A minibinder for a deazaflavin-dependent oxidoreductase

The target is a deazaflavin-dependent oxidoreductase of the nitroreductase family, from Actinomycetes. Its site takes in a largely nonpolar helix near the N terminus, an arginine-bearing patch, and neighboring strands and loops.

Target sequence: MNAVTVTRPPAAVVRLLNPAVLAALRTPLGGPLGRSVLVLRFTGRRTGRRYRVPVTAHRWDDGLMVLTSAPWRVTFRGGRDVDVTFEGRTTPMRGVLVEYARTVAETYAKRIEELGPEQAQRRLGLKFAAGRTPTVDELVAAVEREHLSVLWLKPR

The binder has 65 residues, arranged as three helices and an acidic tail.

Starting sequence: MSDEEPFEFLKEEAEESIEELGDEFSPEAQRAALETIEYFAKKGDADAFVEFLNQFSDDESEDDF

Computed backbone of the complex, before any changes:
């Protein structure tokens, strides 16, 4: 009954395939991928484990924007310094998480409009039950249920 | 016409990763990984492939963030 849901892959598939993404980002042959994917580099708050998280980048003014519902997003509540590798360069940035439901929903709606519903489902990791662009109200419900968020990345 | 060369390289790297690590995973998991890469290769959409993998669901990582 939910108009918008998040697509979630099996953990084993992620573990098998993430090394390939990271490898592709190091080579010039991955060029188009490198124009649209950044790598977040941060350490776990409890373990100190180094995380390298590839995500789709959306350009915004002099910074970057990420749309995500992933569990790691919570590390950016209240703002956090993070190293960002993008287009072959690693830059110190500040990440600020936005979770306010209508603000997030309107941001997703704008991106969905830019991509069209078919591409938006694939590129934002969403499924639209009706096969058409969801309304802002349907997106608000999804933000609250699926924990959609916007991560703003600005240079330091 | 889309640039499919970077995705062909990504596919080759994915097959290599499965060969190197796959013994730690069930044959079903290895097959699912191969089907995933083939699905996105058919669509020609590397950005969608990366986003699909980023839909992280590991319980162990929640309390480390």

At the outset, binder helices 1 and 2 lie along the target's nonpolar helix, helix 3 reaches target R122 and R123, and the tail ends near target Y51 and W72. All structures and binding effects described here are model predictions, not experimental findings. Each candidate is made from the best design so far and compared with it, and its substitutions are carried forward only if it ranks higher.

The first candidate carries Q55H, just past binder helix 3, where the glutamine touches target V6, T7, P9 and G125. The ranking is essentially unchanged. The histidine only grazes target V55, T56, S69 and A70, and a new hydrogen bond from binder E51 to target T56 may help offset the lost packing.

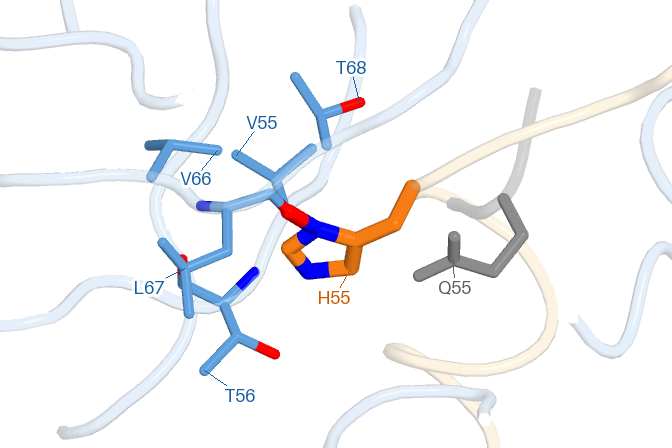
Q55H near target V55 and T56, with the old binder laid onto the new pose; the old side chain is gray, the new one orange and target residues blue. Here and below, any dashes link polar atoms that lie close in one sampled model; the text goes by what most predictions agree on, which may be fewer bonds.

F56P replaces a loop phenylalanine that only brushes target R8. It is predicted to stabilize the complex and is kept. The proline meets target V6, while binder S57 and E62 gain contacts with target A11 and V74, respectively. Proline restricts the backbone, which may help settle the tail against the target.

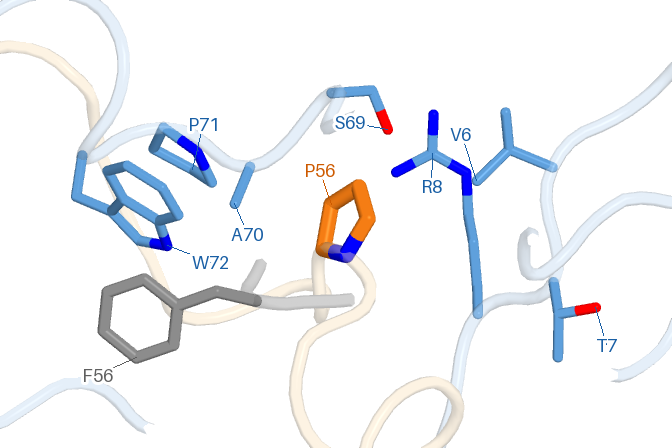
F56P beside target V6, T7 and R8.

P6I, E13F and A14L in helix 1 come together with E51L in helix 3. Binder P6 touches target P32, E13 meets target A20 and A23, A14 skims target L17 and A20, and E51 rests against target R123 and L124. This candidate ranks far lower. The new L51 shifts toward target V37 and P54, L14 presses against target L16 and L17, and binder S17 loses its hydrogen bond to the backbone of target L16. The added bulk may displace helix 1, though no single substitution can be blamed.

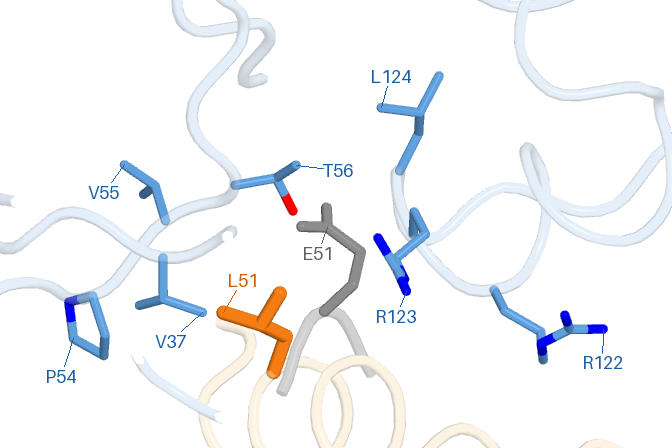
E51L among target V37, P54, R123 and L124.

L53A shortens a helix 3 leucine that lies against target V14 and L17. The substitution is predicted to destabilize the complex. Of the two, alanine reaches only L17, and new hydrogen bonds from binder E51 and N54 apparently fail to replace the lost nonpolar contact.

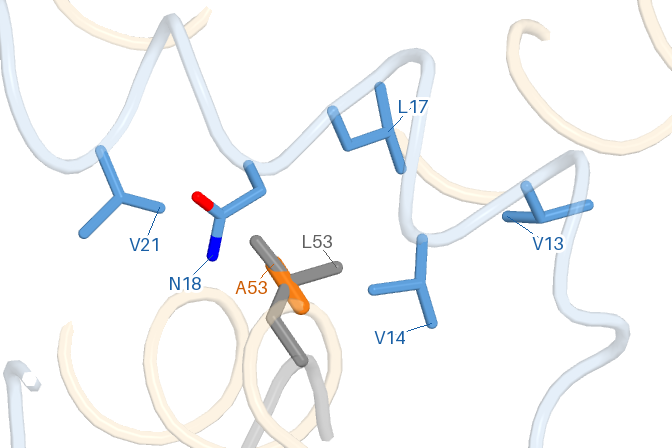
L53A facing target V14 and L17.

Another candidate combines G22I and E24Q at the end of helix 1, F25Q in the following loop, and F52N in helix 3. Binder G22 and E24 make little or no contact, whereas F25 covers target A12, R15 and L16, and F52 covers target T7 and P9. It ranks far lower, and the binder cannot be placed on the target with confidence. Exchanging two aromatic rings for polar amides is a plausible cause, but there are no reliable contacts to confirm it.

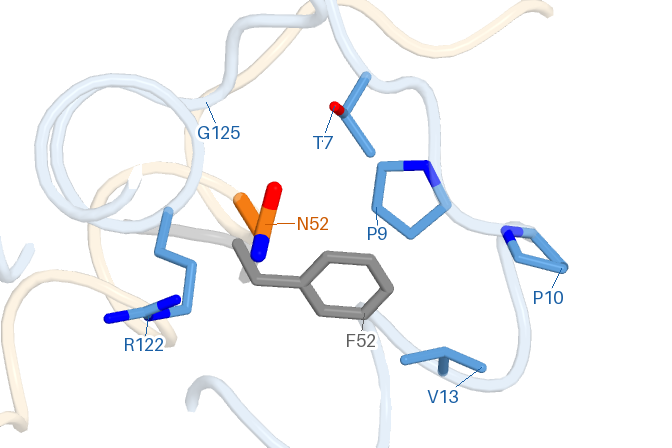
F52N with target T7 and P9.

I18L changes the branching of a helix 1 residue that touches target L16. The candidate ranks about level, so isoleucine stays. Leucine reaches the same partner, suggesting that either shape supplies enough nonpolar surface.

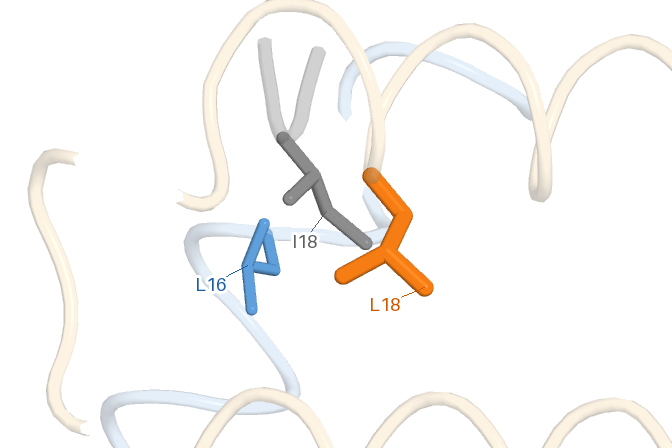
I18L next to target L16.

P6E, S17D, E51N and Q55K span helix 1, helix 3 and the tail. Beforehand, binder P6 meets target P32, S17 hydrogen-bonds to the backbone of target L16, E51 touches target R123 and L124, and Q55 touches target T7, P9 and G125. Together they are predicted to destabilize the complex. Binder E6, N51 and K55 all form new hydrogen bonds, but D17 loses the serine's bond and lies against target P19. A charged aspartate cannot donate to a backbone carbonyl, which may explain part of the loss.

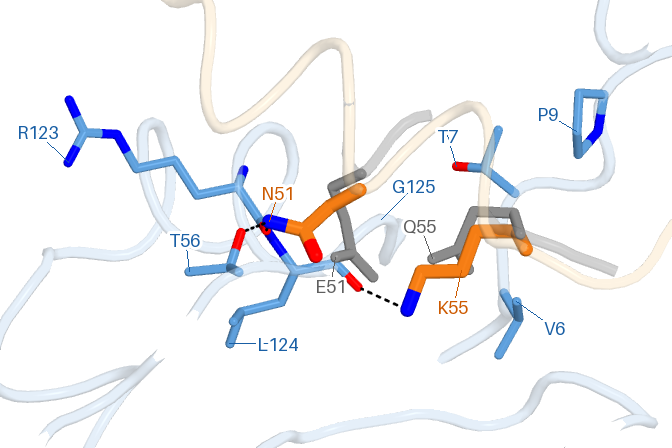
Q55K and E51N near target T56, R123 and L124.

At the binder's C terminus, F65M replaces a ring held among target F42, Y51, P71, W72 and T75. Predicted stability hardly moves, and phenylalanine remains. Methionine still touches target Y51, P71 and W72 and adds V74, so a large, flexible nonpolar side chain seems an adequate stand-in.

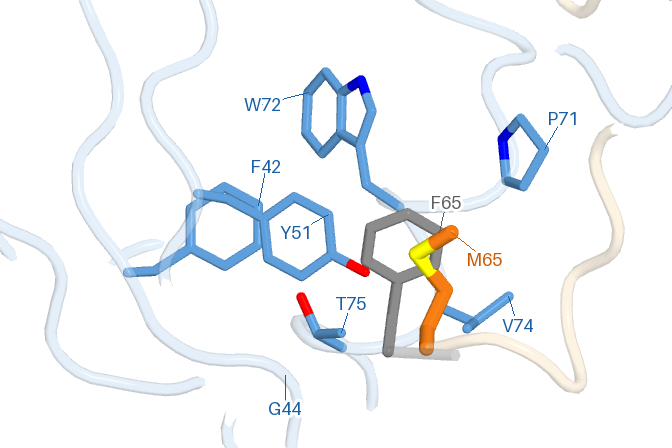
F65M among target F42, Y51, P71 and W72.

The next candidate carries P27E in helix 2, D47L and E51A in helix 3, and P56G in the tail. Binder P27 has no steady partner, D47 forms a hydrogen bond with target S36 and a salt bridge with target R123, E51 touches target R123 and L124, and P56 touches target V6. It ranks higher and becomes the best design so far. The new L47 rests against target S36 and R123, A51 retains contact with that arginine, G56 touches the target only lightly, and E27 stays free. An unfavorable approach of binder K43 to target R122 also disappears. Nonpolar packing may compensate for the lost salt bridge, although the four effects cannot be separated.

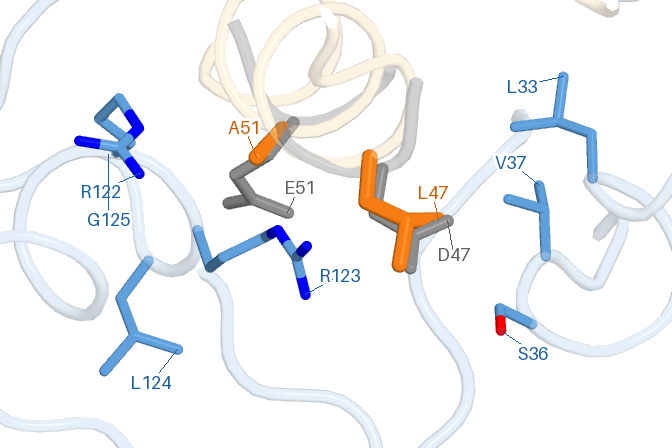
D47L and E51A beside target S36, R122 and R123.

S17L removes the helix 1 hydroxyl that bonds to the backbone of target L16. The complex is predicted to be strongly destabilized. Leucine gains contact with target P19 and A20 but, like the earlier aspartate, does not preserve the bond. The position appears to need a small hydrogen-bond donor.

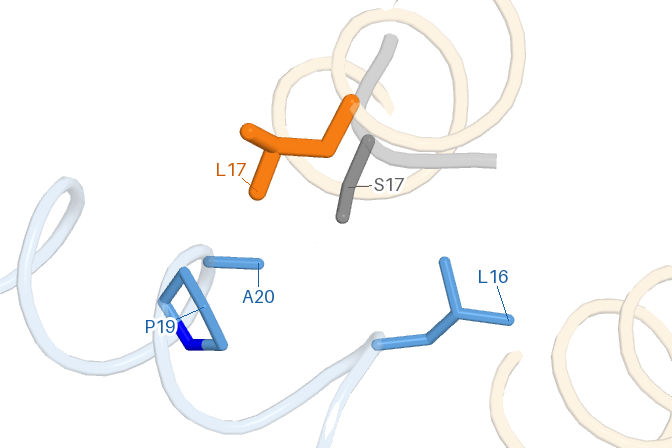
S17L near target L16, P19 and A20.

L10M, V50Y and F65D alter three nonpolar contacts. In helix 1, L10 touches target A20, V21 and A24; in helix 3, V50 touches target V21 and V37; and the terminal F65 occupies the target's aromatic pocket. The combination ranks lower. Methionine and tyrosine keep their predecessors' partners, while aspartate gives up the pocket for a salt bridge with target R45. The vacated pocket is the likeliest cost, though it is not tested alone.

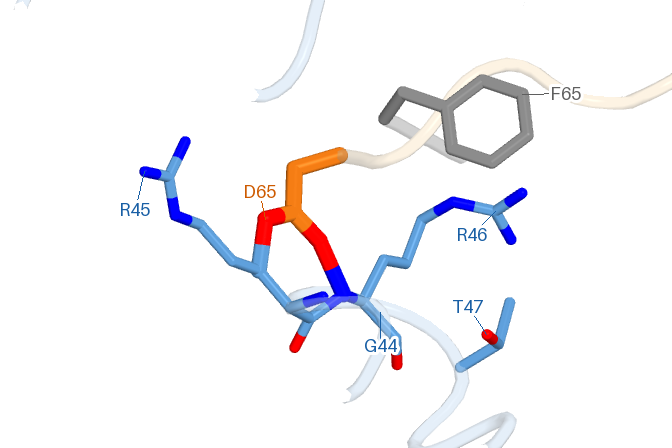
F65D near target R45 and R46, with the old binder laid onto the new pose.

I18A trims the helix 1 isoleucine that leans on target L16. It ranks far below the best design so far. Alanine scarcely reaches that residue. Since leucine is tolerated here, nonpolar bulk probably matters more than branching.

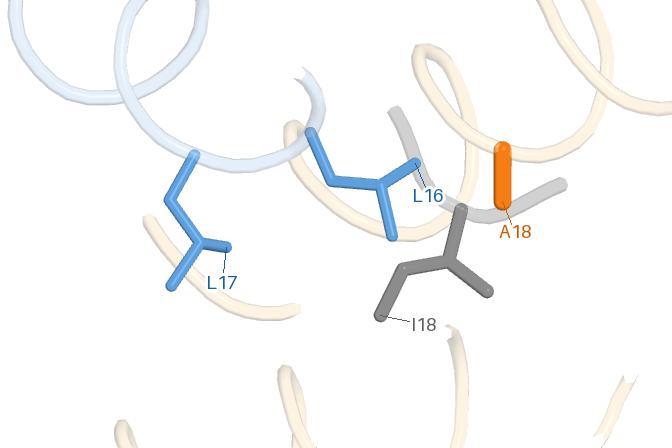
I18A beside target L16 and L17.

E13Q, F52Y and Q55H are made together. Binder E13 lies on target A20 and A23, F52 on target T7, R8 and P9, and Q55 on target V6, R8 and G125. There is no clear change in rank, and none is kept. The new Q13 and Y52 hold the same partners, while H55 adds hydrogen bonds to target S69 and binder N54 bonds to target T56. Such bonds may do little more than repay the cost of displacing water.

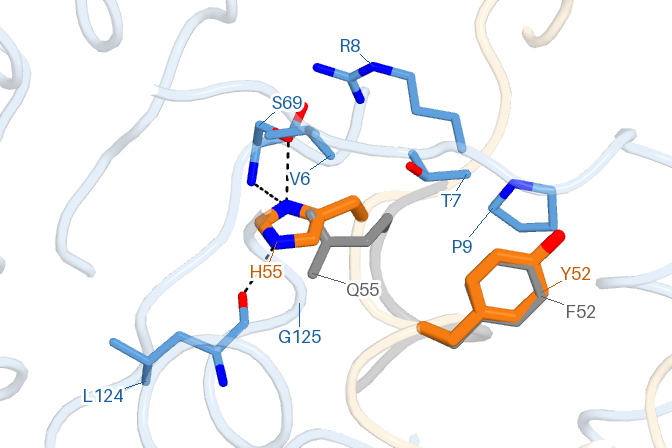
Q55H and F52Y near target R8, P9 and S69.

P6L replaces a proline early in helix 1 that contacts target P32. The substitution is predicted to stabilize the complex and is carried forward. Leucine itself only skims target A24, L29 and G30, so its own contacts do not explain the gain. Binder F9, A33 and L47 pick up target A23, V13 and L33, respectively, hinting at a small adjustment in how the helices sit.

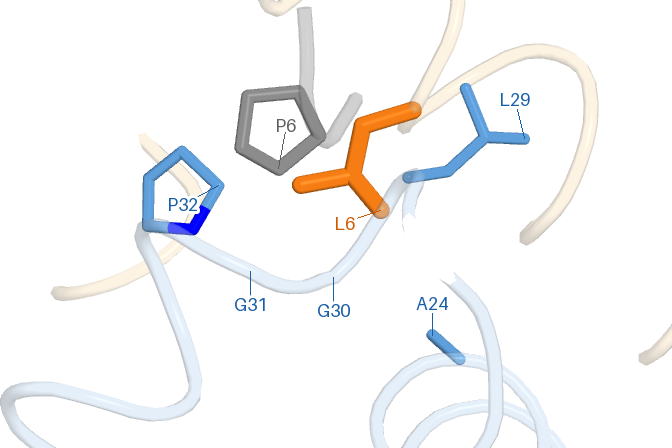
P6L near target A24, L29 and P32.

A32P in helix 2 accompanies A51S and L53I in helix 3. The original residues are, in order, at the edge of target V13, against target R123 and against target L17. This candidate ranks lower. Serine adds hydrogen bonds to target T56 and the R123 backbone, and isoleucine adds contact with target N18, while proline remains peripheral. All three are less favorable within a helix than the residues they replace, which may outweigh these gains.

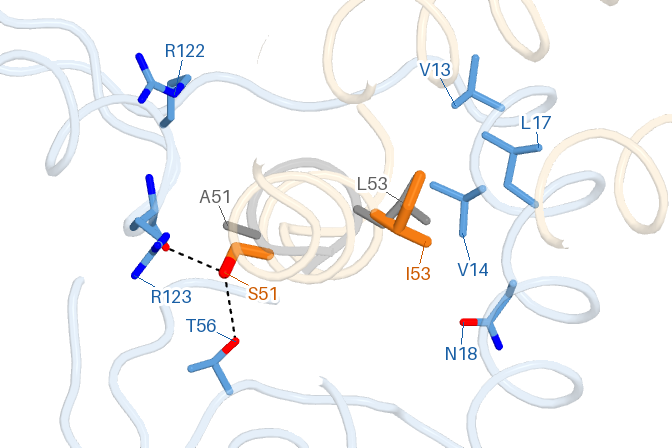
L53I and A51S with target L17, N18, T56 and R123.

F9Q in helix 1 and A33E in helix 2 are joined by D59V and E62I in the tail. Binder F9 covers target A23, A24, T27 and L29, and A33 faces target V13, L16 and L17. Binder D59 bonds to the backbone of target A11, and E62 touches target P71 and V74 and pairs with target R73. A large destabilization is predicted. Glutamine retains only target A24, glutamate brings charge against the two target leucines, valine loses the backbone bond, and isoleucine keeps only target P71. Polar groups on the target's nonpolar helix are a likely source of the penalty.

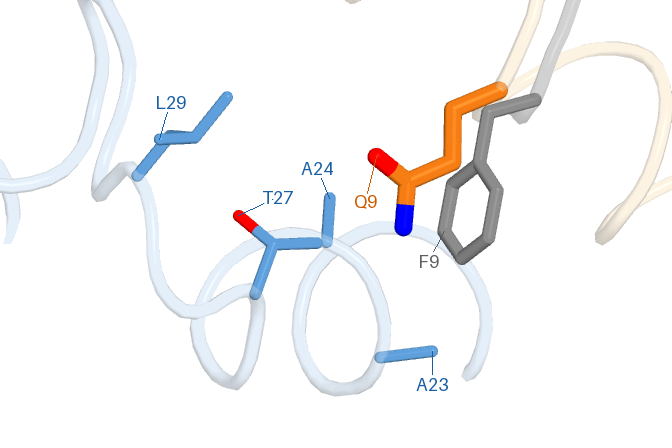
F9Q facing target A23, A24, T27 and L29.

Q55H, G56P and E62I all lie in the tail. Binder Q55 touches target V6, R8 and G125 and bonds to target R8 and L124, G56 makes only glancing contacts, and E62 engages target P71, R73 and V74. The candidate ranks higher, and all three are kept. Histidine hydrogen-bonds to target S69 and the L124 backbone, proline meets target V14 and A70 and bonds through its backbone to target R8, and isoleucine holds target P71 and V74 without the salt bridge. Binder N54 also gains hydrogen bonds to target P54 and T56. Because Q55H alone is neutral in the starting design, the benefit may come from its companions or from the combination.

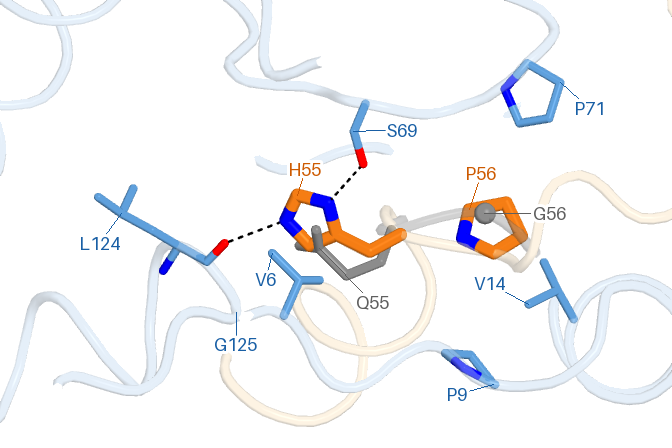
Q55H and G56P among target V6, V14, S69 and L124.

This candidate is the best overall. It differs from the start by P6L, P27E, D47L, E51A, Q55H, F56P and E62I, ranks far higher, and has a confidently predicted interface.

Final sequence: MSDEELFEFLKEEAEESIEELGDEFSEEAQRAALETIEYFAKKGDALAFVAFLNHPSDDESIDDF

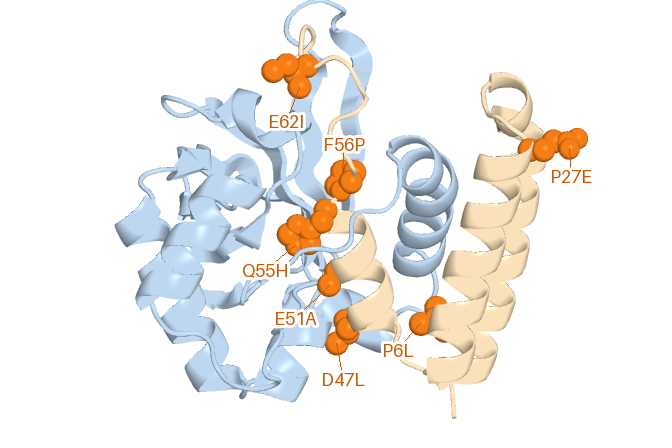
The final complex, with the target pale blue, the binder pale orange and side chains that differ from the start as orange spheres.

The predictions favor a binder that covers the target's nonpolar helix with matching side chains. Single substitutions give the clearest guidance: isoleucine or leucine at binder position 18, leucine over alanine at 53, leucine over proline at 6, and serine at 17 to bond to the backbone of target L16. Grouped substitutions suggest, less firmly, keeping aromatic rings at binder positions 9, 25 and 52 and a small nonpolar residue at 33.

Beside target R123, binder L47 and A51 are compatible with a higher rank, so acidic residues are not required at those positions. In the tail, the predictions favor proline over phenylalanine at 56, in the best design together with H55 and I62, and phenylalanine or methionine at 65 for the aromatic pocket. They weigh against shrinking nonpolar anchors and, more tentatively, against putting charge on nonpolar surfaces, crowding helix 1 or placing proline within helix 2. Extra hydrogen bonds alone are no reliable sign of greater predicted stability.